User: The target is an Lrp/AsnC family transcriptional regulator from a Candidatus Woesearchaeota archaeon: MNQKKDKKLDKKDLTLLRMLDANARLHISTIAQQLGLTENAVRYRIERLKIRGYFRGYSLRLSATHFGKNIQVVFSVNVRPDSLASSLKKLAHYHEFTKVYRCSGEYSIVCIGFFNDNEHLEEFLNKKMLVEIPVTDWAEHIVLKRYKNDEFNIKMI

The starting antibody Fv, numbered sequentially along each chain, is: VH: QVQLQQSGAEVKKPGESLKISCEASGYNFPLYHTGWVRQMPGKGLEWMGIILNGNGVTRYSPPFQGQVTITADRSITTAYLEWSSLKASDTAMYYCARSDIRSGSGFFDPWGQGTLVTVSS VL: DIQMTQSPDSLAVSLGERATINCESSQTLLRSFFNKDGLAWYQQKPGQPPKLLISWASDRASGVPDRFSGSGSGTSFTLTISSLQAEDVAVYYCQQGRKYPLTFGQGTRLEIK

Predicted structure:
Amino acid sequence: MNQKKDKKLDKKDLTLLRMLDANARLHISTIAQQLGLTENAVRYRIERLKIRGYFRGYSLRLSATHFGKNIQVVFSVNVRPDSLASSLKKLAHYHEFTKVYRCSGEYSIVCIGFFNDNEHLEEFLNKKMLVEIPVTDWAEHIVLKRYKNDEFNIKMI
Amino acid sequence: QVQLQQSGAEVKKPGESLKISCEASGYNFPLYHTGWVRQMPGKGLEWMGIILNGNGVTRYSPPFQGQVTITADRSITTAYLEWSSLKASDTAMYYCARSDIRSGSGFFDPWGQGTLVTVSS
Amino acid sequence: DIQMTQSPDSLAVSLGERATINCESSQTLLRSFFNKDGLAWYQQKPGQPPKLLISWASDRASGVPDRFSGSGSGTSFTLTISSLQAEDVAVYYCQQGRKYPLTFGQGTRLEIK
């Protein structure tokens, strides 16, 4: 829900976000010219959007395969029922995982991770996850090809 | 090849303890379940319980909960089934079997050759 | 708990003829995550351990002759032997893998007529 200000994004805020989504390195002057605003007004809008939590900043998009992370796996995991919360916290600290979710359905936990190869994956399971987490079962889906790999973005409105 | 080798037949008296073994070879033991199945003389198959070999977490069928203990020693790729106090009604063939956890299946392949346990007064 | 009921308890079939064994579960065996039914069929010949024949209701295990086939979905499943061979004399079990506790059917004894 909205924070305590109760104001929603206006048309210029949305255009600003679209411009930054396309190129986060745009100069403030270019954005200001496009929006018909002063540079200070653009800086104010960006800071307001950050404070309200609409976007969290900037980061590099890295190529996993270029860094030798050749296997992406989607795990569905169950643990002993009395250990669900503690297991989620531990799983969230593994650097191998980029996503850890508590889910409804047949499996209570879904994780997405990157590994160098099958040997790295099996070593992670054998020496890390199975040692520290009371897993009862899991299912794994090795990603063969990524057709879409977006985070939440402005195109989703 | 993928194999499960069980310990030999046992003849015991009521009240005695017993631990039978299931030695696995040919696969990455910690990443699989090992299940135990009882077959009483002339009867069908009964699932007793299962262990995830890598972390020792177990599930038991209700009739066997508290009646037997399933363990695994990953250093020697061996699973165990143990009774603290045998009863005559424990006379049966006991099978171990591998379950492929990586596919999420609860199906058993392969099976051990079986261990006949005879408990007579 | 999911109860598994086989029918018939026994049957006799002539060599080369078709044998049909049915298995009913008290609850659906559909595993929605996999979009497949959590059902297996096992063969147990006299004096031997069980052997996996069919997994996921219809998937033949490695080395299983193609005369063996599994079908059905939900709560009703069938094992079919299209042309019975002498070596097929055995007890056949279905088993659900959907929920703990895992459970087997009571078994069906198949004999040569």

Advisor: All structures and binding effects here are computed, not measured.

User: What do HC asparagine 28 to lysine and HC leucine 31 to lysine do?

Advisor: Asn28 hydrogen-bonds to target Glu122, and Leu31 packs against target Glu122, Leu125 and Trp138. The mutant is predicted to destabilize the complex severely. No reliable pose emerges; a charge may suit Leu31's largely hydrophobic patch poorly.

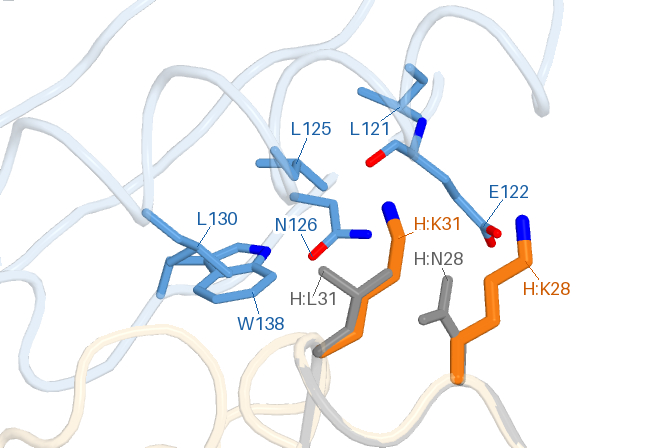
HC Lys28 and Lys31 overlaid on the earlier pose near target Glu122 and Trp138, with old side chains gray, new ones orange and target residues blue. The close-ups each come from a single predicted structure, whose polar contacts are dashed; the discussion ignores those that don't recur across predictions.

User: And HC leucine 52 to asparagine with HC isoleucine 101 to serine?

Advisor: Leu52 rests on target Val135 and Trp138, Ile101 on target Asp137 and Trp138. The calculation strongly disfavors the pair. The pose is uncertain, plausibly because Trp138 loses two nonpolar partners.

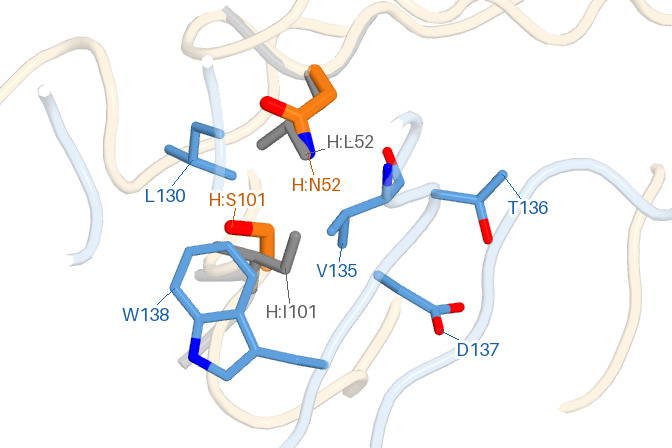
HC Asn52 and Ser101 overlaid on the earlier pose near target Val135, Asp137 and Trp138.

User: What about HC proline 30 to leucine and LC serine 32 to glutamate?

Advisor: Pro30 lies against target Asn126, while Ser32 grazes target Glu106. This is computed to be unfavorable. Without a dependable pose, altered loop shape and repulsion from Glu106 are only possibilities.

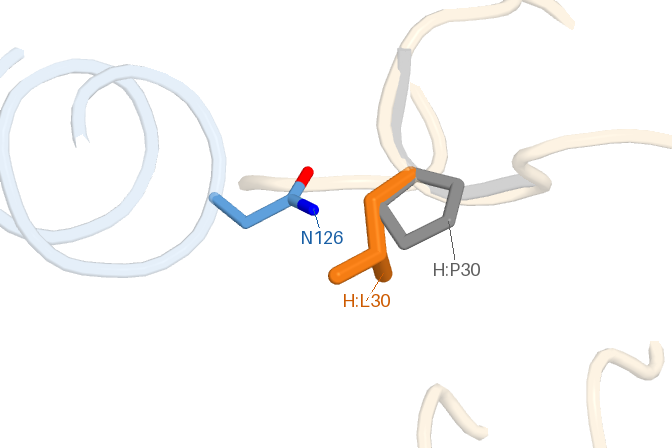
HC proline 30 to leucine, beside target Asn126.

User: HC histidine 33 to lysine, plus HC isoleucine 101 to valine?

Advisor: His33 hydrogen-bonds to the target's Thr136 backbone and touches its Asp137; Ile101 contacts target Asp137 and Trp138. The mutant is predicted to strengthen binding and becomes the baseline. Lys33 keeps the hydrogen bond and adds a salt bridge to Asp137, while Val101 preserves the packing. The charge pair probably outweighs a lost backbone bond between HC Arg102 and target Glu140, though neither edit is tested alone.

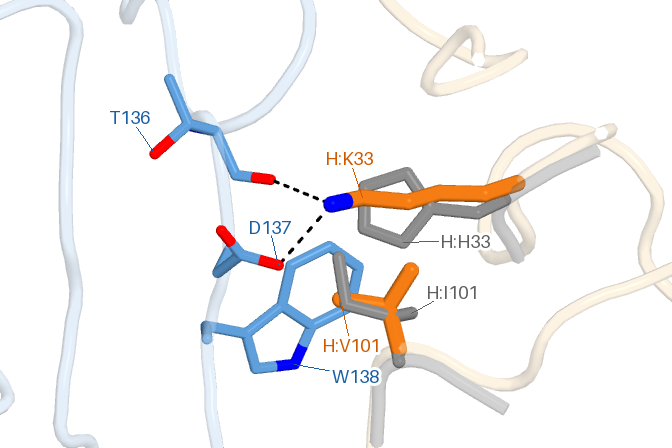
HC Lys33 and Val101 with target Thr136, Asp137 and Trp138.

User: How about HC lysine 33 to threonine and LC arginine 31 to lysine?

Advisor: Lys33 bridges to target Asp137, and Arg31 to target Glu106. Binding is predicted to weaken sharply, with no trustworthy pose. Threonine cannot form a salt bridge, and lysine may not reproduce arginine's geometry.

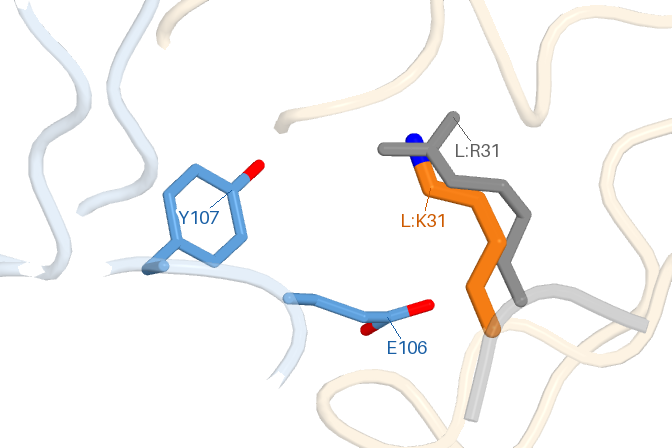
LC arginine 31 to lysine, near target Glu106 and Tyr107.

User: Suppose we change HC asparagine 55 to serine and LC tyrosine 100 to histidine?

Advisor: Asn55 touches target Leu130 and hydrogen-bonds to the target's Val135 backbone; Tyr100 brushes target Asp137. The result is computed to be highly unfavorable. The pose is unresolved, but serine may be too short for that bond.

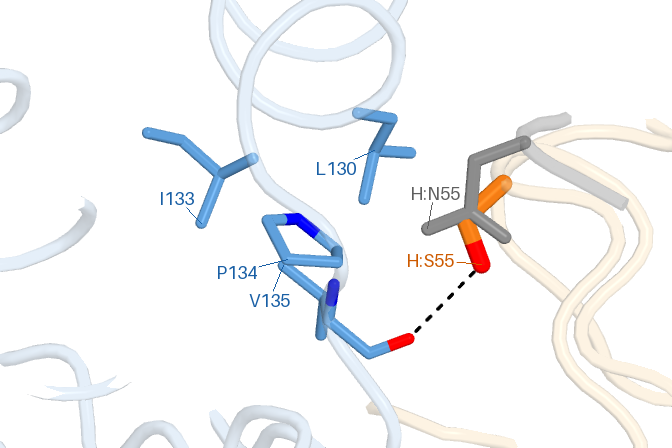
HC asparagine 55 to serine, near target Leu130 and Val135.

User: And HC asparagine 55 to serine with HC leucine 52 to phenylalanine?

Advisor: Both original residues meet target Val135, and Leu52 also meets target Trp138. This pair is heavily disfavored by the calculation and yields no firm pose. The ring may crowd the site, or the serine shared with the previous mutant may be responsible.

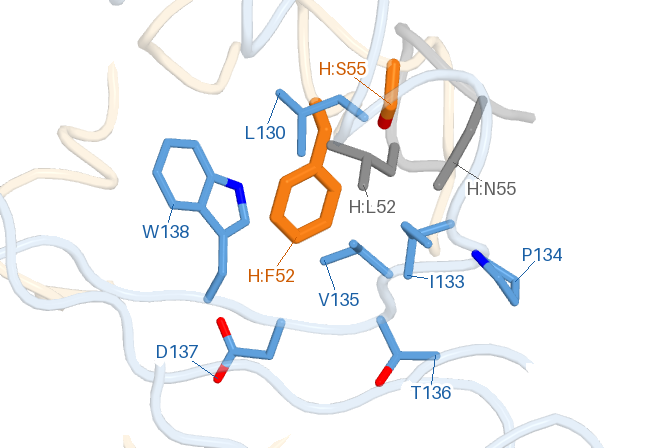
HC Phe52 and Ser55 near target Val135 and Trp138.

User: What of HC leucine 52 to aspartate and LC tyrosine 100 to valine?

Advisor: Leu52 covers target Val135 and Trp138, whereas Tyr100 hardly reaches target Asp137. The edits are predicted to destabilize the complex greatly. No convincing pose forms; burying a carboxylate against nonpolar side chains is likely costly.

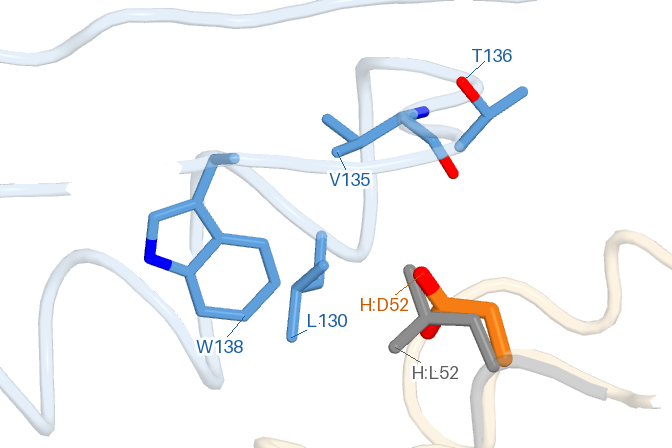
HC Asp52 overlaid on the earlier pose near target Val135 and Trp138.

User: HC valine 57 to threonine with LC phenylalanine 33 to threonine?

Advisor: Val57 contacts target Arg80 and Pro134; Phe33 spans target Ser76, Tyr107, Ala139 and His141. The calculation favors this mutant, making it the baseline. Thr57 hydrogen-bonds to the Val135 backbone and packs on Thr136 of the target. LC Thr33 keeps Tyr107 and hydrogen-bonds to target Glu106. HC Arg102 regains its backbone bond, while two bonds to target Asn126 disappear. The new polar contacts may compensate for the lost ring.

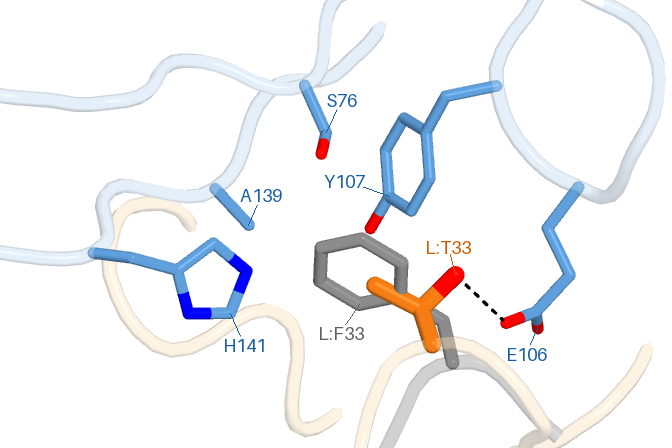
LC phenylalanine 33 to threonine, among target Glu106, Tyr107 and His141.

User: What if we make HC lysine 33 to phenylalanine and LC threonine 33 to phenylalanine?

Advisor: The lysine engages target Thr136 and Asp137, the threonine target Glu106 and Tyr107. Predicted binding weakens drastically, and the pose is unreliable. Earlier baselines accommodate LC Phe33, so suspicion falls mainly on replacing the lysine.

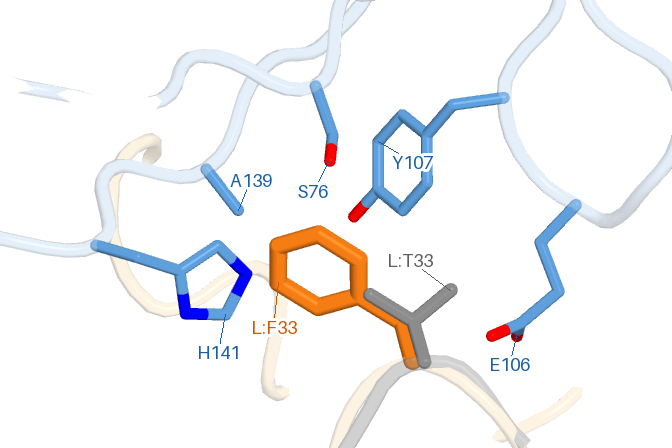
LC Phe33 overlaid on the earlier pose near target Glu106 and Tyr107.

User: And HC proline 30 to leucine alongside HC asparagine 55 to phenylalanine?

Advisor: Pro30 meets target Asn126, and Asn55 bonds to the target's Val135 backbone. The combination is computed to be very unfavorable. No pose is dependable, but phenylalanine's ring cannot make that hydrogen bond.

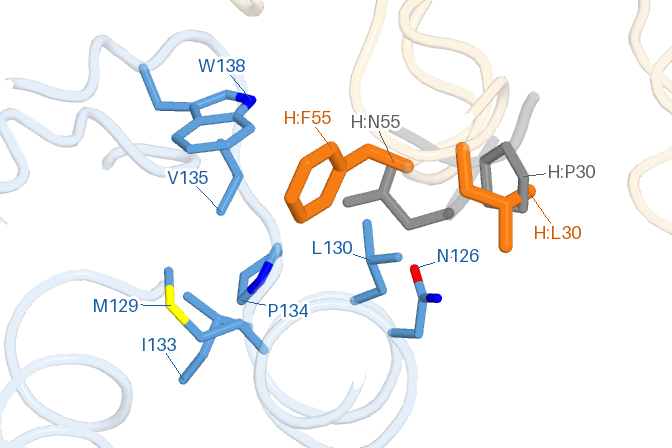
HC Leu30 and Phe55 near target Asn126, Leu130 and Val135.

User: How do HC leucine 31 to valine and LC threonine 33 to alanine fare?

Advisor: Leu31 contacts target Glu122, Leu125, Asn126 and Trp138; Thr33 holds target Glu106 and Tyr107. They are strongly disfavored by the calculation. Val31 touches only target Leu130 and Trp138, Ala33 only Tyr107, and other HC contacts with target Asn118 and Asn126 vanish. The shorter side chains probably loosen both patches.

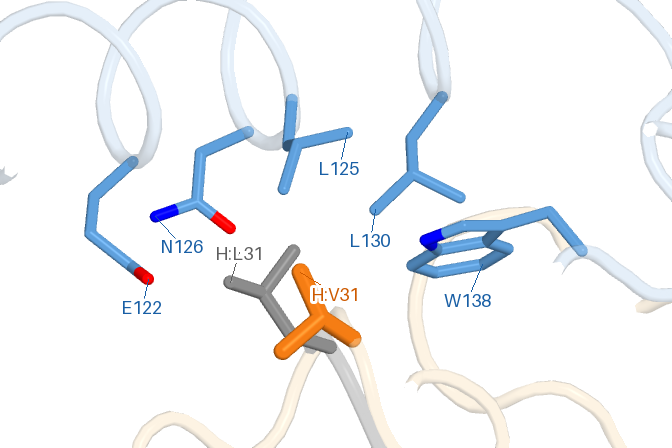
HC leucine 31 to valine, among target Glu122, Leu125, Leu130 and Trp138.

User: What about HC threonine 57 to alanine and HC glycine 106 to lysine?

Advisor: Thr57 contacts the target's Val135 backbone and Thr136; Gly106 has no steady partner. This mutant is predicted to stabilize the complex and becomes the baseline. Ala57 only skims Val135, and HC Leu31 loses target Trp138, but Lys106 forms a second salt bridge to target Asp137, the likeliest source of the gain.

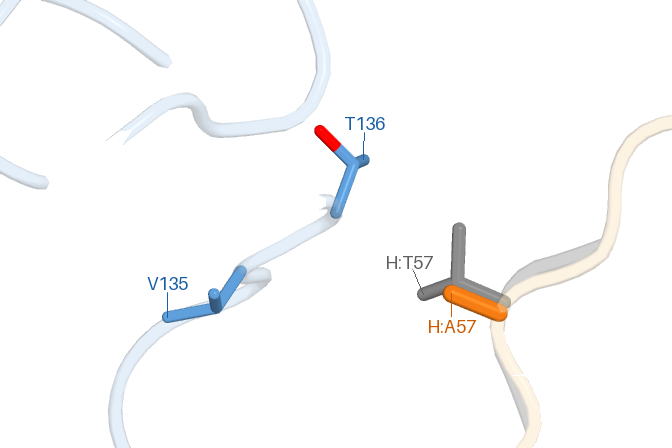
HC threonine 57 to alanine, beside target Val135 and Thr136.

User: LC arginine 31 to glutamate with LC serine 32 to threonine?

Advisor: Arg31 pairs with target Glu106 and hydrogen-bonds to target Tyr107; Ser32 scarcely meets Glu106. A large weakening of binding is predicted. Neither new residue holds a contact, and although LC Arg98 picks up Glu106, LC Thr33 lets it go. Charge repulsion is a likely cause.

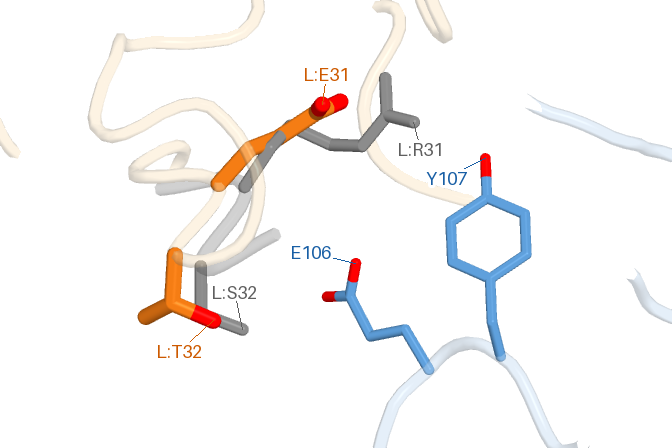
LC Glu31 and Thr32 near target Glu106 and Tyr107.

User: And HC valine 101 to phenylalanine with LC threonine 33 to proline?

Advisor: Val101 sits on target Asp137 and Trp138; Thr33 bonds to target Glu106 and touches target Tyr107. The calculation is essentially indifferent, so the baseline stays. Phe101 keeps both partners, and Pro33 packs on Glu106 and Tyr107. Unless the effects cancel, that threonine hydrogen bond seems dispensable.

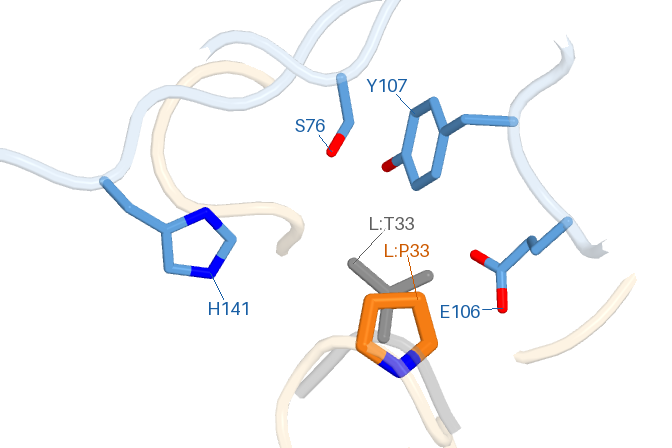
LC threonine 33 to proline, beside target Glu106 and Tyr107.

User: HC leucine 31 to isoleucine with HC glycine 104 to tyrosine?

Advisor: Leu31 contacts target Glu122, Leu125 and Asn126; Gly104 lightly touches target Tyr107, Trp138 and Ala139. The pair is predicted to destabilize the complex substantially. Ile31 actually adds target Leu130 and Trp138, but Tyr104 finds no stable partner, and HC Val101, HC Arg102 and LC Arg31 each lose some packing. Replacing glycine may distort CDR-H3.

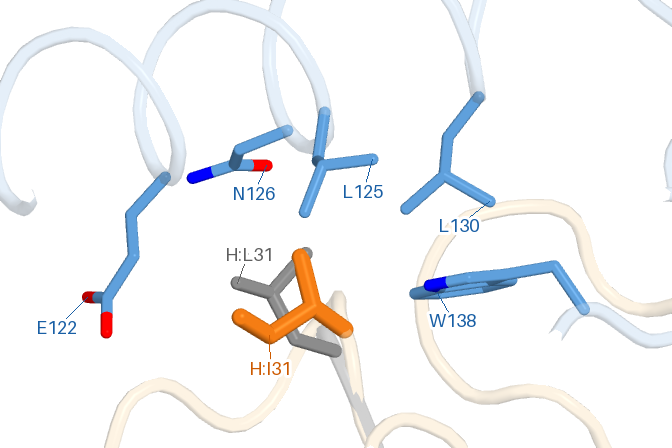
HC leucine 31 to isoleucine, among target Glu122, Leu125, Leu130 and Trp138.

User: Which design comes out best overall?

Advisor: The baseline carrying HC Lys33, Ala57, Val101 and Lys106 with LC Thr33 has a confidently modelled interface and is strongly favored over the start: VH: QVQLQQSGAEVKKPGESLKISCEASGYNFPLYKTGWVRQMPGKGLEWMGIILNGNGATRYSPPFQGQVTITADRSITTAYLEWSSLKASDTAMYYCARSDVRSGSKFFDPWGQGTLVTVSS VL: DIQMTQSPDSLAVSLGERATINCESSQTLLRSTFNKDGLAWYQQKPGQPPKLLISWASDRASGVPDRFSGSGSGTSFTLTISSLQAEDVAVYYCQQGRKYPLTFGQGTRLEIK

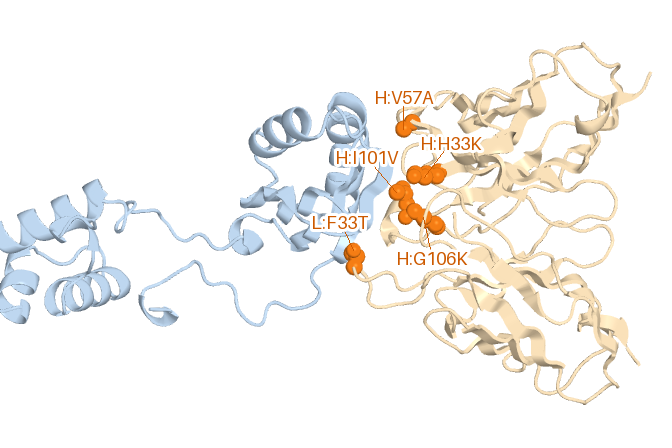
The final complex, with target pale blue, binder pale orange and side chains that differ from the start as orange spheres.

User: What does this target want from a binder?

Advisor: The predictions favor positive side chains facing its acidic residues: HC Lys33 and Lys106 at Asp137, HC Arg102 at Glu122 and Glu140, and LC Arg31 at Glu106. They favor nonpolar packing from HC Leu31 on target Leu125, HC Leu52 and Val101 on target Trp138, and LC Phe34 on target Tyr107, Ala139 and His141. HC Asn55 supplies a hydrogen bond to the target's Val135 backbone.

HC 57, HC 101 and LC 33 allow some variety. The predictions argue against replacing either leucine, HC Pro30 or HC Asn55, removing the positive charges, placing acids near target Glu106, or adding bulk at HC 104. Because every edit comes paired, these single-position lessons remain inferences.